The target is a GTP cyclohydrolase from Oxalobacteraceae; the sequence shown may be only one domain of it. The binder is an antibody Fv, with a heavy chain (HC) and a light chain (LC). Nothing here has been made or assayed: the structures, and every statement about binding, are computed. Residues are numbered sequentially along each chain.

Target: MFIISFTYTKSASEIDPLLTAHRQYLQEHFASGSFVMSGRKVPRNGGIILVDAMERADVEAIMQEDPYFIGDVATYEITEFVPSMTAEILSSFQPVKQN

Starting design: VH: EVQLVESGGGLVQPGGSLRLSCAASGFTIGGDIIHWVRQSPGKGLEWVARIWLEYGIKRYADSVKGRFTISADTSKNTAYLQMNSLRAEDTAIYYCSRYYYKTPGYLDYWGQGTLVTVSS VL: DIQMTQSPILLSASVGDRVTITCRASQDVLSILAWYQQRTNGSPRLLIYSASTLASGVPSRFSGSRSGTDFTLTISSLQPEDEADYYCQQLLFYPYTFGAGTKVEIK

In the modelled complex, both chains sit on a largely helical face of the target. HC W52 lies across target L18, P67, I70 and G71, with HC Y55 and HC I57 also against L18. Beside them, HC R59 forms salt bridges with target E14 and D72 and hydrogen-bonds to the backbone of G71 and D72, although target K10, of like charge, is close. HC R50 hydrogen-bonds to the backbone of I70. The light chain covers the neighboring surface: LC L30 packs on E60 and M63, LC S31 hydrogen-bonds to E60, LC R66 forms a salt bridge with E60, LC I32 rests on Q64, LC L92 on F69, and LC Y94 on D72.

### LC Y94→T

This substitution is in CDR-L3, where the tyrosine ring lies against target D72. Threonine is much smaller but keeps a hydroxyl group.

The LC Y94→T variant's predicted affinity for the target increases, and it becomes the incumbent. T94 now hydrogen-bonds to D72, while HC P104 gives up its packing on target A61. A compact hydroxyl probably suits an acidic neighbor better than a bulky ring does.

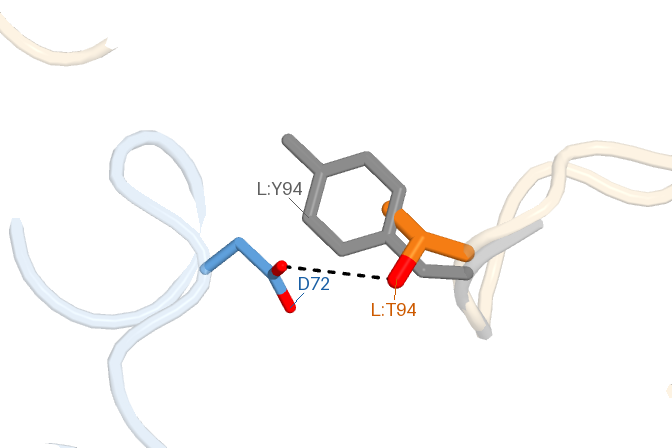
LC Y94→T beside target D72, with the old side chain in gray, the new one in orange and the target residue in blue. Throughout, dashed lines are the polar contacts of just the one model drawn; the text follows the consensus of the predictions, so the two can differ.

### LC L30→K

LC L30, in CDR-L1, now packs on target M63 alone. Lysine replaces this greasy side chain with a long, positively charged one.

One would expect the LC L30→K variant, compared with the incumbent, to bind the target just as tightly, so the incumbent stays. K30 packs on E60, M63 and I78 and hydrogen-bonds to the backbone of Y76. These added contacts bring no predicted gain, perhaps because lysine pays a cost in giving up water and freedom of movement.

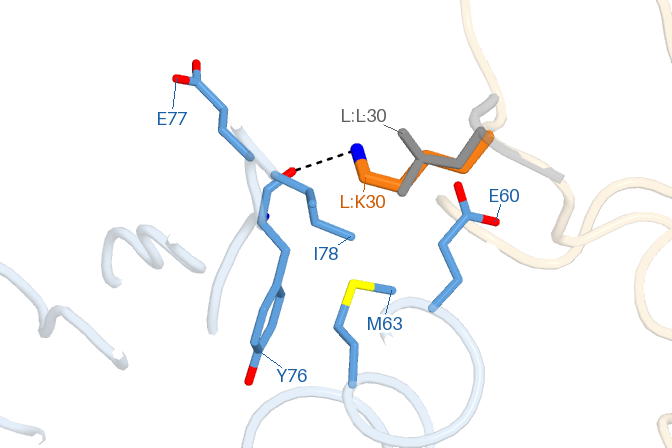
LC L30→K, with target residues E60, M63, Y76, E77 and I78.

### HC R59→K

HC R59, in CDR-H2, holds salt bridges to target E14 and D72, hydrogen bonds to the backbone of G71 and D72, and packing on K10 and D72. Lysine keeps the positive charge but has a simpler head group.

Of the two, the incumbent and the HC R59→K variant, the better binder of the target is predicted to be the incumbent, by a wide margin. It is retained. The variant's modelled placement is too uncertain for its contacts to be read. Lysine's single amine probably cannot replace the several polar contacts that arginine makes at once.

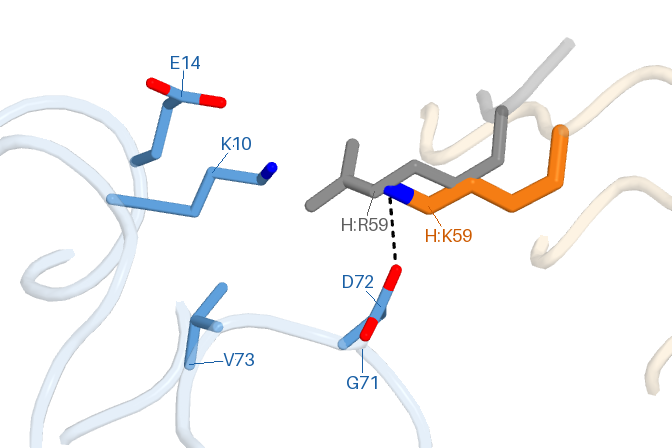
HC R59→K, with target residues K10, E14, G71, D72 and V73.

### HC W52→V / LC I32→Q

Two substitutions arrive together. HC W52, in CDR-H2, spreads over target L18, P67, I70 and G71; valine is far smaller. LC I32, in CDR-L1, packs on Q64 and F69; glutamine is polar.

Introducing HC W52→V / LC I32→Q into the binder lowers its predicted affinity for the target, and the drop is large. The incumbent stays. No reliable contacts can be read for either new residue. Both changes take nonpolar surface from the interface, which may be the reason, but the pair does not show how much each contributes.

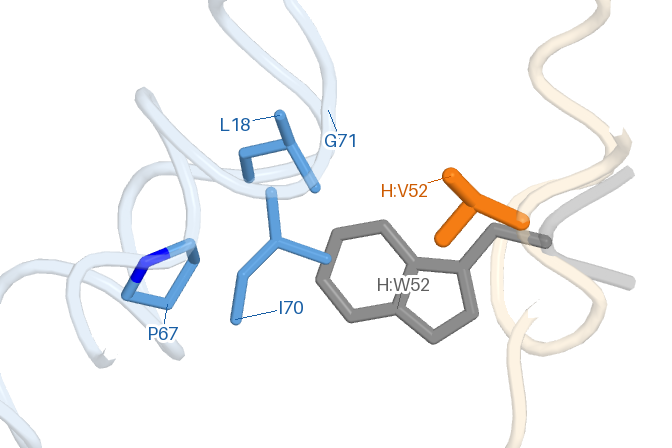
HC W52→V, with the variant laid onto the earlier design's pose, near target residues L18, P67, I70 and G71.

### HC R59→K / LC L30→W

HC R59→K returns, this time with a partner. The arginine's contacts with E14, G71, D72 and K10 are as before, and LC L30 still packs on M63. Tryptophan offers a much larger aromatic surface at position 30.

The HC R59→K / LC L30→W variant binds the target worse, probably, and the incumbent is kept. K59 retains a salt bridge with D72 but loses the one with E14 and both backbone hydrogen bonds. W30 packs on E60, M63 and Y76. Elsewhere, HC Y106 and LC T94 lose their hydrogen bonds to Q64 and D72, while HC P104 regains packing on A61. The thinner polar network around position 59 is a likely cause, and the broader contact from W30 does not make up for it.

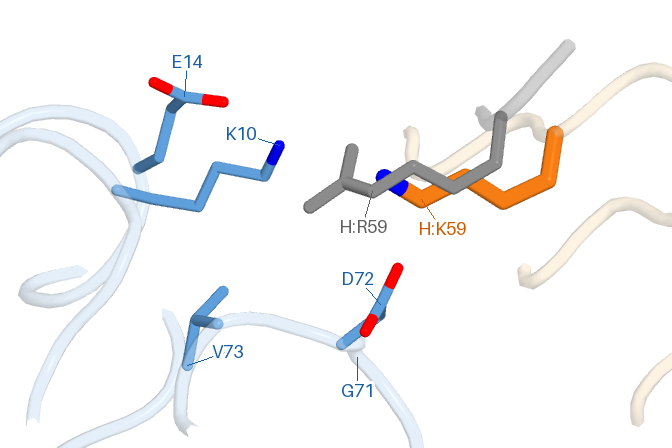
HC R59→K, with target residues K10, E14, G71, D72 and V73.

### HC G105→K / LC T94→S

HC G105, in CDR-H3, has no steady contact with the target in the incumbent. LC T94 hydrogen-bonds to D72. Lysine adds length and charge at the first position; serine keeps the hydroxyl at the second but drops a methyl group.

The predicted affinity of the HC G105→K / LC T94→S variant for the target increases, and both substitutions are carried forward. Yet K105 finds no steady contact, and S94 only grazes D72. The contacts do not explain the gain, and it cannot be assigned to either change.

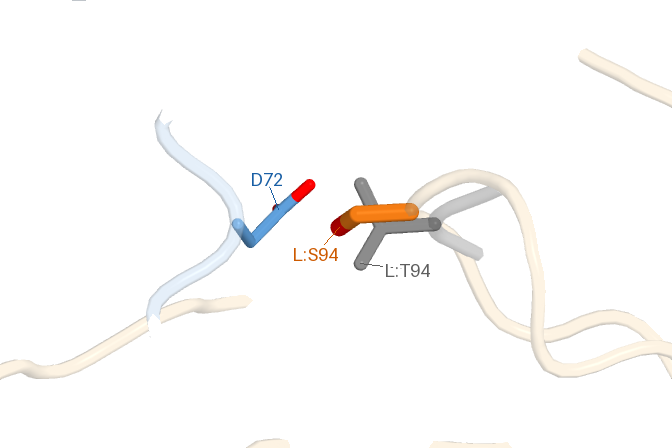
LC T94→S beside target D72.

### LC L30→R / LC S31→K

Two neighbors in CDR-L1 both become basic. LC L30 packs on target M63, while LC S31 hydrogen-bonds to E60 through both its backbone and its side chain.

One would expect the LC L30→R / LC S31→K variant, compared with the incumbent, to bind the target much more weakly. The incumbent stays. The modelled pose is too uncertain to show what either residue touches. Replacing small S31 with a long, charged side chain may disturb its close fit to E60, though the pair leaves this unproven.

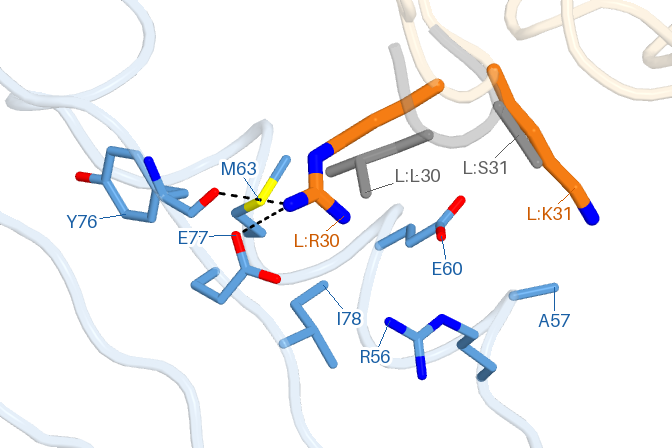
LC L30→R / LC S31→K, with target residues R56, A57, E60, M63, Y76, E77 and I78.

### HC I57→L / LC L92→N

HC I57, in CDR-H2, packs on target L18, and leucine is its isomer. LC L92, in CDR-L3, packs on F69; asparagine is similar in size but polar.

Of the two, the incumbent and the HC I57→L / LC L92→N variant, the better binder of the target is predicted to be the variant, which becomes the new incumbent. L57 still packs on L18, whereas N92 has only a slight contact with F69. Nothing in these contacts accounts for the improvement, and the two changes are not separated.

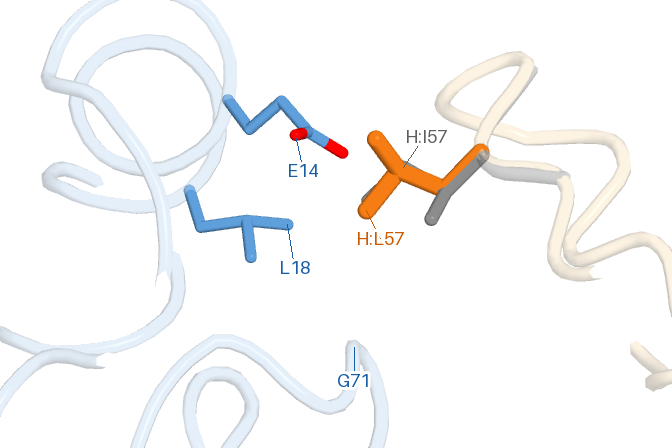
HC I57→L, with target residues E14, L18 and G71.

### LC I32→L

LC I32 packs on target Q64 and F69. Leucine has the same atoms, but its side chain branches one carbon farther from the backbone.

Introducing LC I32→L into the binder lowers its predicted affinity for the target, and the incumbent stays. L32 touches the same two residues, so the contact list does not explain the loss. The different shape may simply fit less well.

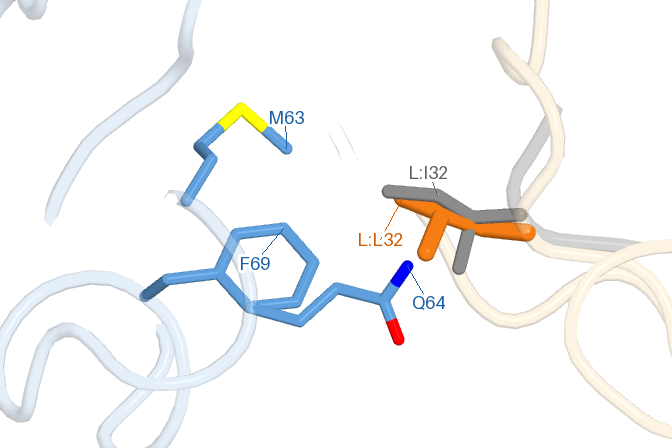
LC I32→L, with target residues M63, Q64 and F69.

### LC I32→V / LC S94→T

Valine keeps isoleucine's branch next to the backbone but is one carbon smaller. The second substitution restores threonine at position 94, where S94 now hydrogen-bonds to target D72.

The LC I32→V / LC S94→T variant binds the target about equally, probably, so the incumbent is kept. V32 still packs on Q64 and F69, and T94 packs on D72. Elsewhere, a salt bridge to D72 passes from HC R59 to HC R50, HC P104 replaces HC Y101 against I70, and HC K105 hydrogen-bonds to the backbone of F69. These gains and losses may roughly cancel.

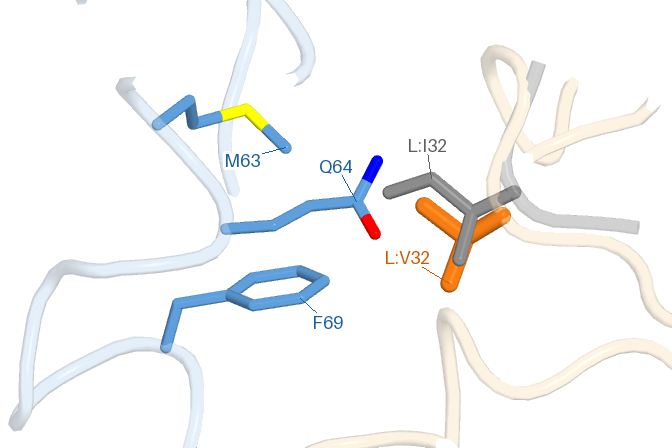
LC I32→V, with target residues M63, Q64 and F69.

### LC I32→V

The same valine is now tried alone, in place of the isoleucine that packs on target Q64 and F69.

The LC I32→V variant's predicted affinity for the target is maintained, and the incumbent stays. V32 packs on the same pair. Isoleucine and valine share a branch next to the backbone, which probably matters more here than the lost carbon.

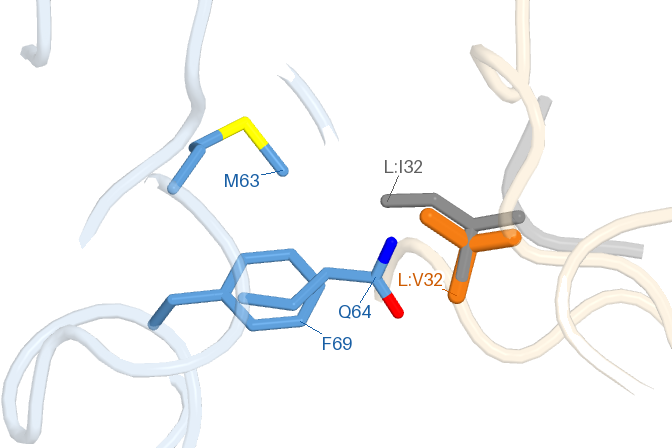
LC I32→V on its own, with target residues M63, Q64 and F69.

### HC W52→I / HC L57→N

Both substitutions fall in CDR-H2. HC W52 covers target L18, P67, I70 and G71, and HC L57 packs on L18. Isoleucine is nonpolar but much smaller than tryptophan; asparagine is polar.

One would expect the HC W52→I / HC L57→N variant, compared with the incumbent, to bind the target far more weakly. The incumbent stays. I52 reaches only I70, and N57 exchanges its packing for a hydrogen bond to the backbone of G71. HC Y55 gains A21, while HC R59 no longer packs on K10. The lost nonpolar contact is the likely reason, with the shares of the two changes unresolved.

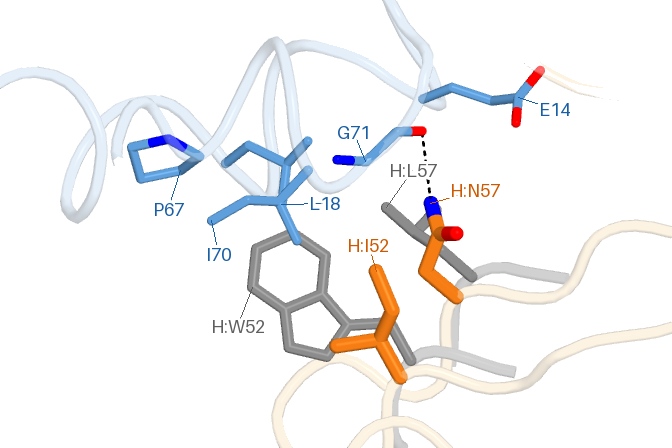
HC W52→I / HC L57→N, with target residues E14, L18, P67, I70 and G71.

### HC Y106→N / LC I32→E

HC Y106, in CDR-H3, hydrogen-bonds to target Q64, and LC I32 packs on Q64 and F69. Asparagine is shorter and not aromatic; glutamate brings a negative charge.

Of the two, the incumbent and the HC Y106→N / LC I32→E variant, the better binder of the target is, by prediction, clearly the incumbent, which is retained. N106 has no steady contact. E32 still packs on Q64 and F69 and adds a hydrogen bond to Q64. Losing the tyrosine and placing a charge against F69 could each be costly; the pair cannot say which dominates.

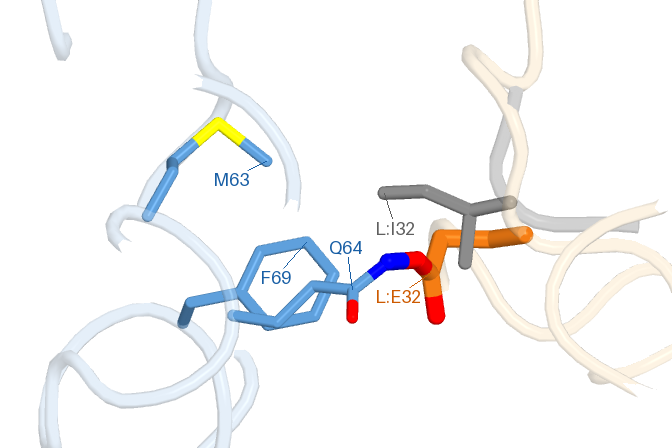
LC I32→E, with target residues M63, Q64 and F69.

### HC G30→I

HC G30, in CDR-H1, has no steady contact with the target. Isoleucine adds a sizeable nonpolar side chain.

Introducing HC G30→I into the binder keeps its predicted affinity for the target, and the incumbent stays. I30 makes no steady contact either, so the position probably lies too far from the target to matter much.

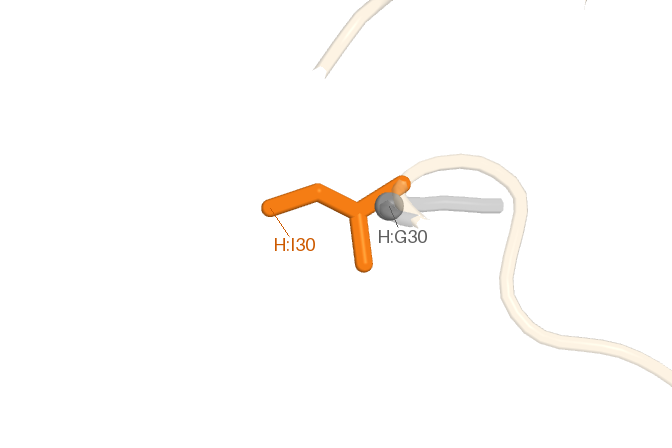
HC G30→I, with no target residue close enough to be drawn.

### HC Y99→L / LC F93→P

Two aromatic residues change together. HC Y99, in CDR-H3, lightly touches target F69, and LC F93, in CDR-L3, lightly touches D72 and T75. Leucine is smaller and not aromatic; proline is rigid.

The HC Y99→L / LC F93→P variant binds the target much worse, probably, and the incumbent stands. L99 has no steady contact, and P93 keeps only a faint one with D72. Such small losses do not explain so large a drop. The original residues may instead help hold their loops in shape.

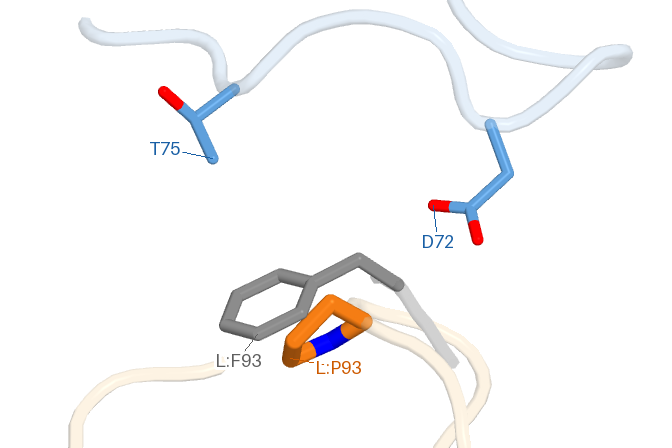
LC F93→P, with target residues D72 and T75.

### The final design

The last incumbent is the best design overall. It differs from the start by HC I57→L, HC G105→K, LC L92→N and LC Y94→S, and is predicted to bind far better. Its modelled interface carries moderate confidence.

Final design: VH: EVQLVESGGGLVQPGGSLRLSCAASGFTIGGDIIHWVRQSPGKGLEWVARIWLEYGLKRYADSVKGRFTISADTSKNTAYLQMNSLRAEDTAIYYCSRYYYKTPKYLDYWGQGTLVTVSS VL: DIQMTQSPILLSASVGDRVTITCRASQDVLSILAWYQQRTNGSPRLLIYSASTLASGVPSRFSGSRSGTDFTLTISSLQPEDEADYYCQQLNFSPYTFGAGTKVEIK

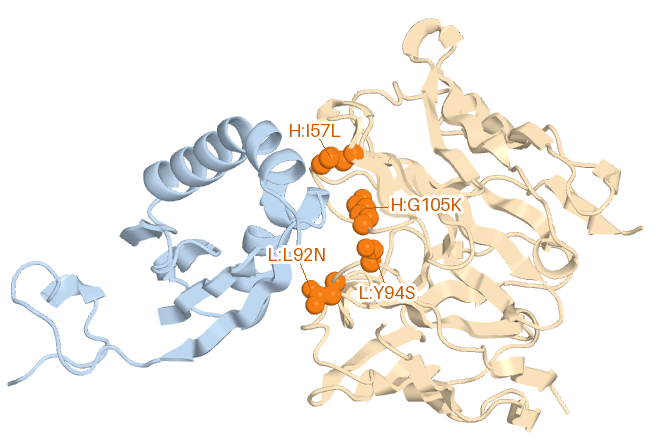
The whole final complex, with the target in pale blue, the binder in pale orange and the side chains that differ from the start as orange spheres.

### What this target wants from a binder

The predictions favor a broad aromatic side chain at HC 52, over L18, P67, I70 and G71. Both smaller replacements fall far behind, though each was tried with a second change. At HC 59 they favor arginine, set between E14 and D72: lysine loses alone and in company, so positive charge by itself is not enough.

At LC 32, against Q64 and F69, a nonpolar side chain branched next to the backbone is favored. Isoleucine and valine are predicted to be equivalent and leucine worse; glutamine and glutamate appear only in poor pairs. At LC 94, near D72, a small hydroxyl residue looks better than tyrosine, with little to choose between serine and threonine.

LC 30 tolerates lysine, but extra contacts there bring no predicted benefit. It seems prudent to keep LC S31 beside E60, HC Y106 beside Q64, and the aromatics HC Y99 and LC F93, although each was changed only as part of a pair. HC L57, HC K105 and LC N92 came with predicted gains whose individual shares remain unknown. What to avoid, on these predictions, is shrinking HC W52, simplifying HC R59, or trusting a longer contact list to mean tighter binding.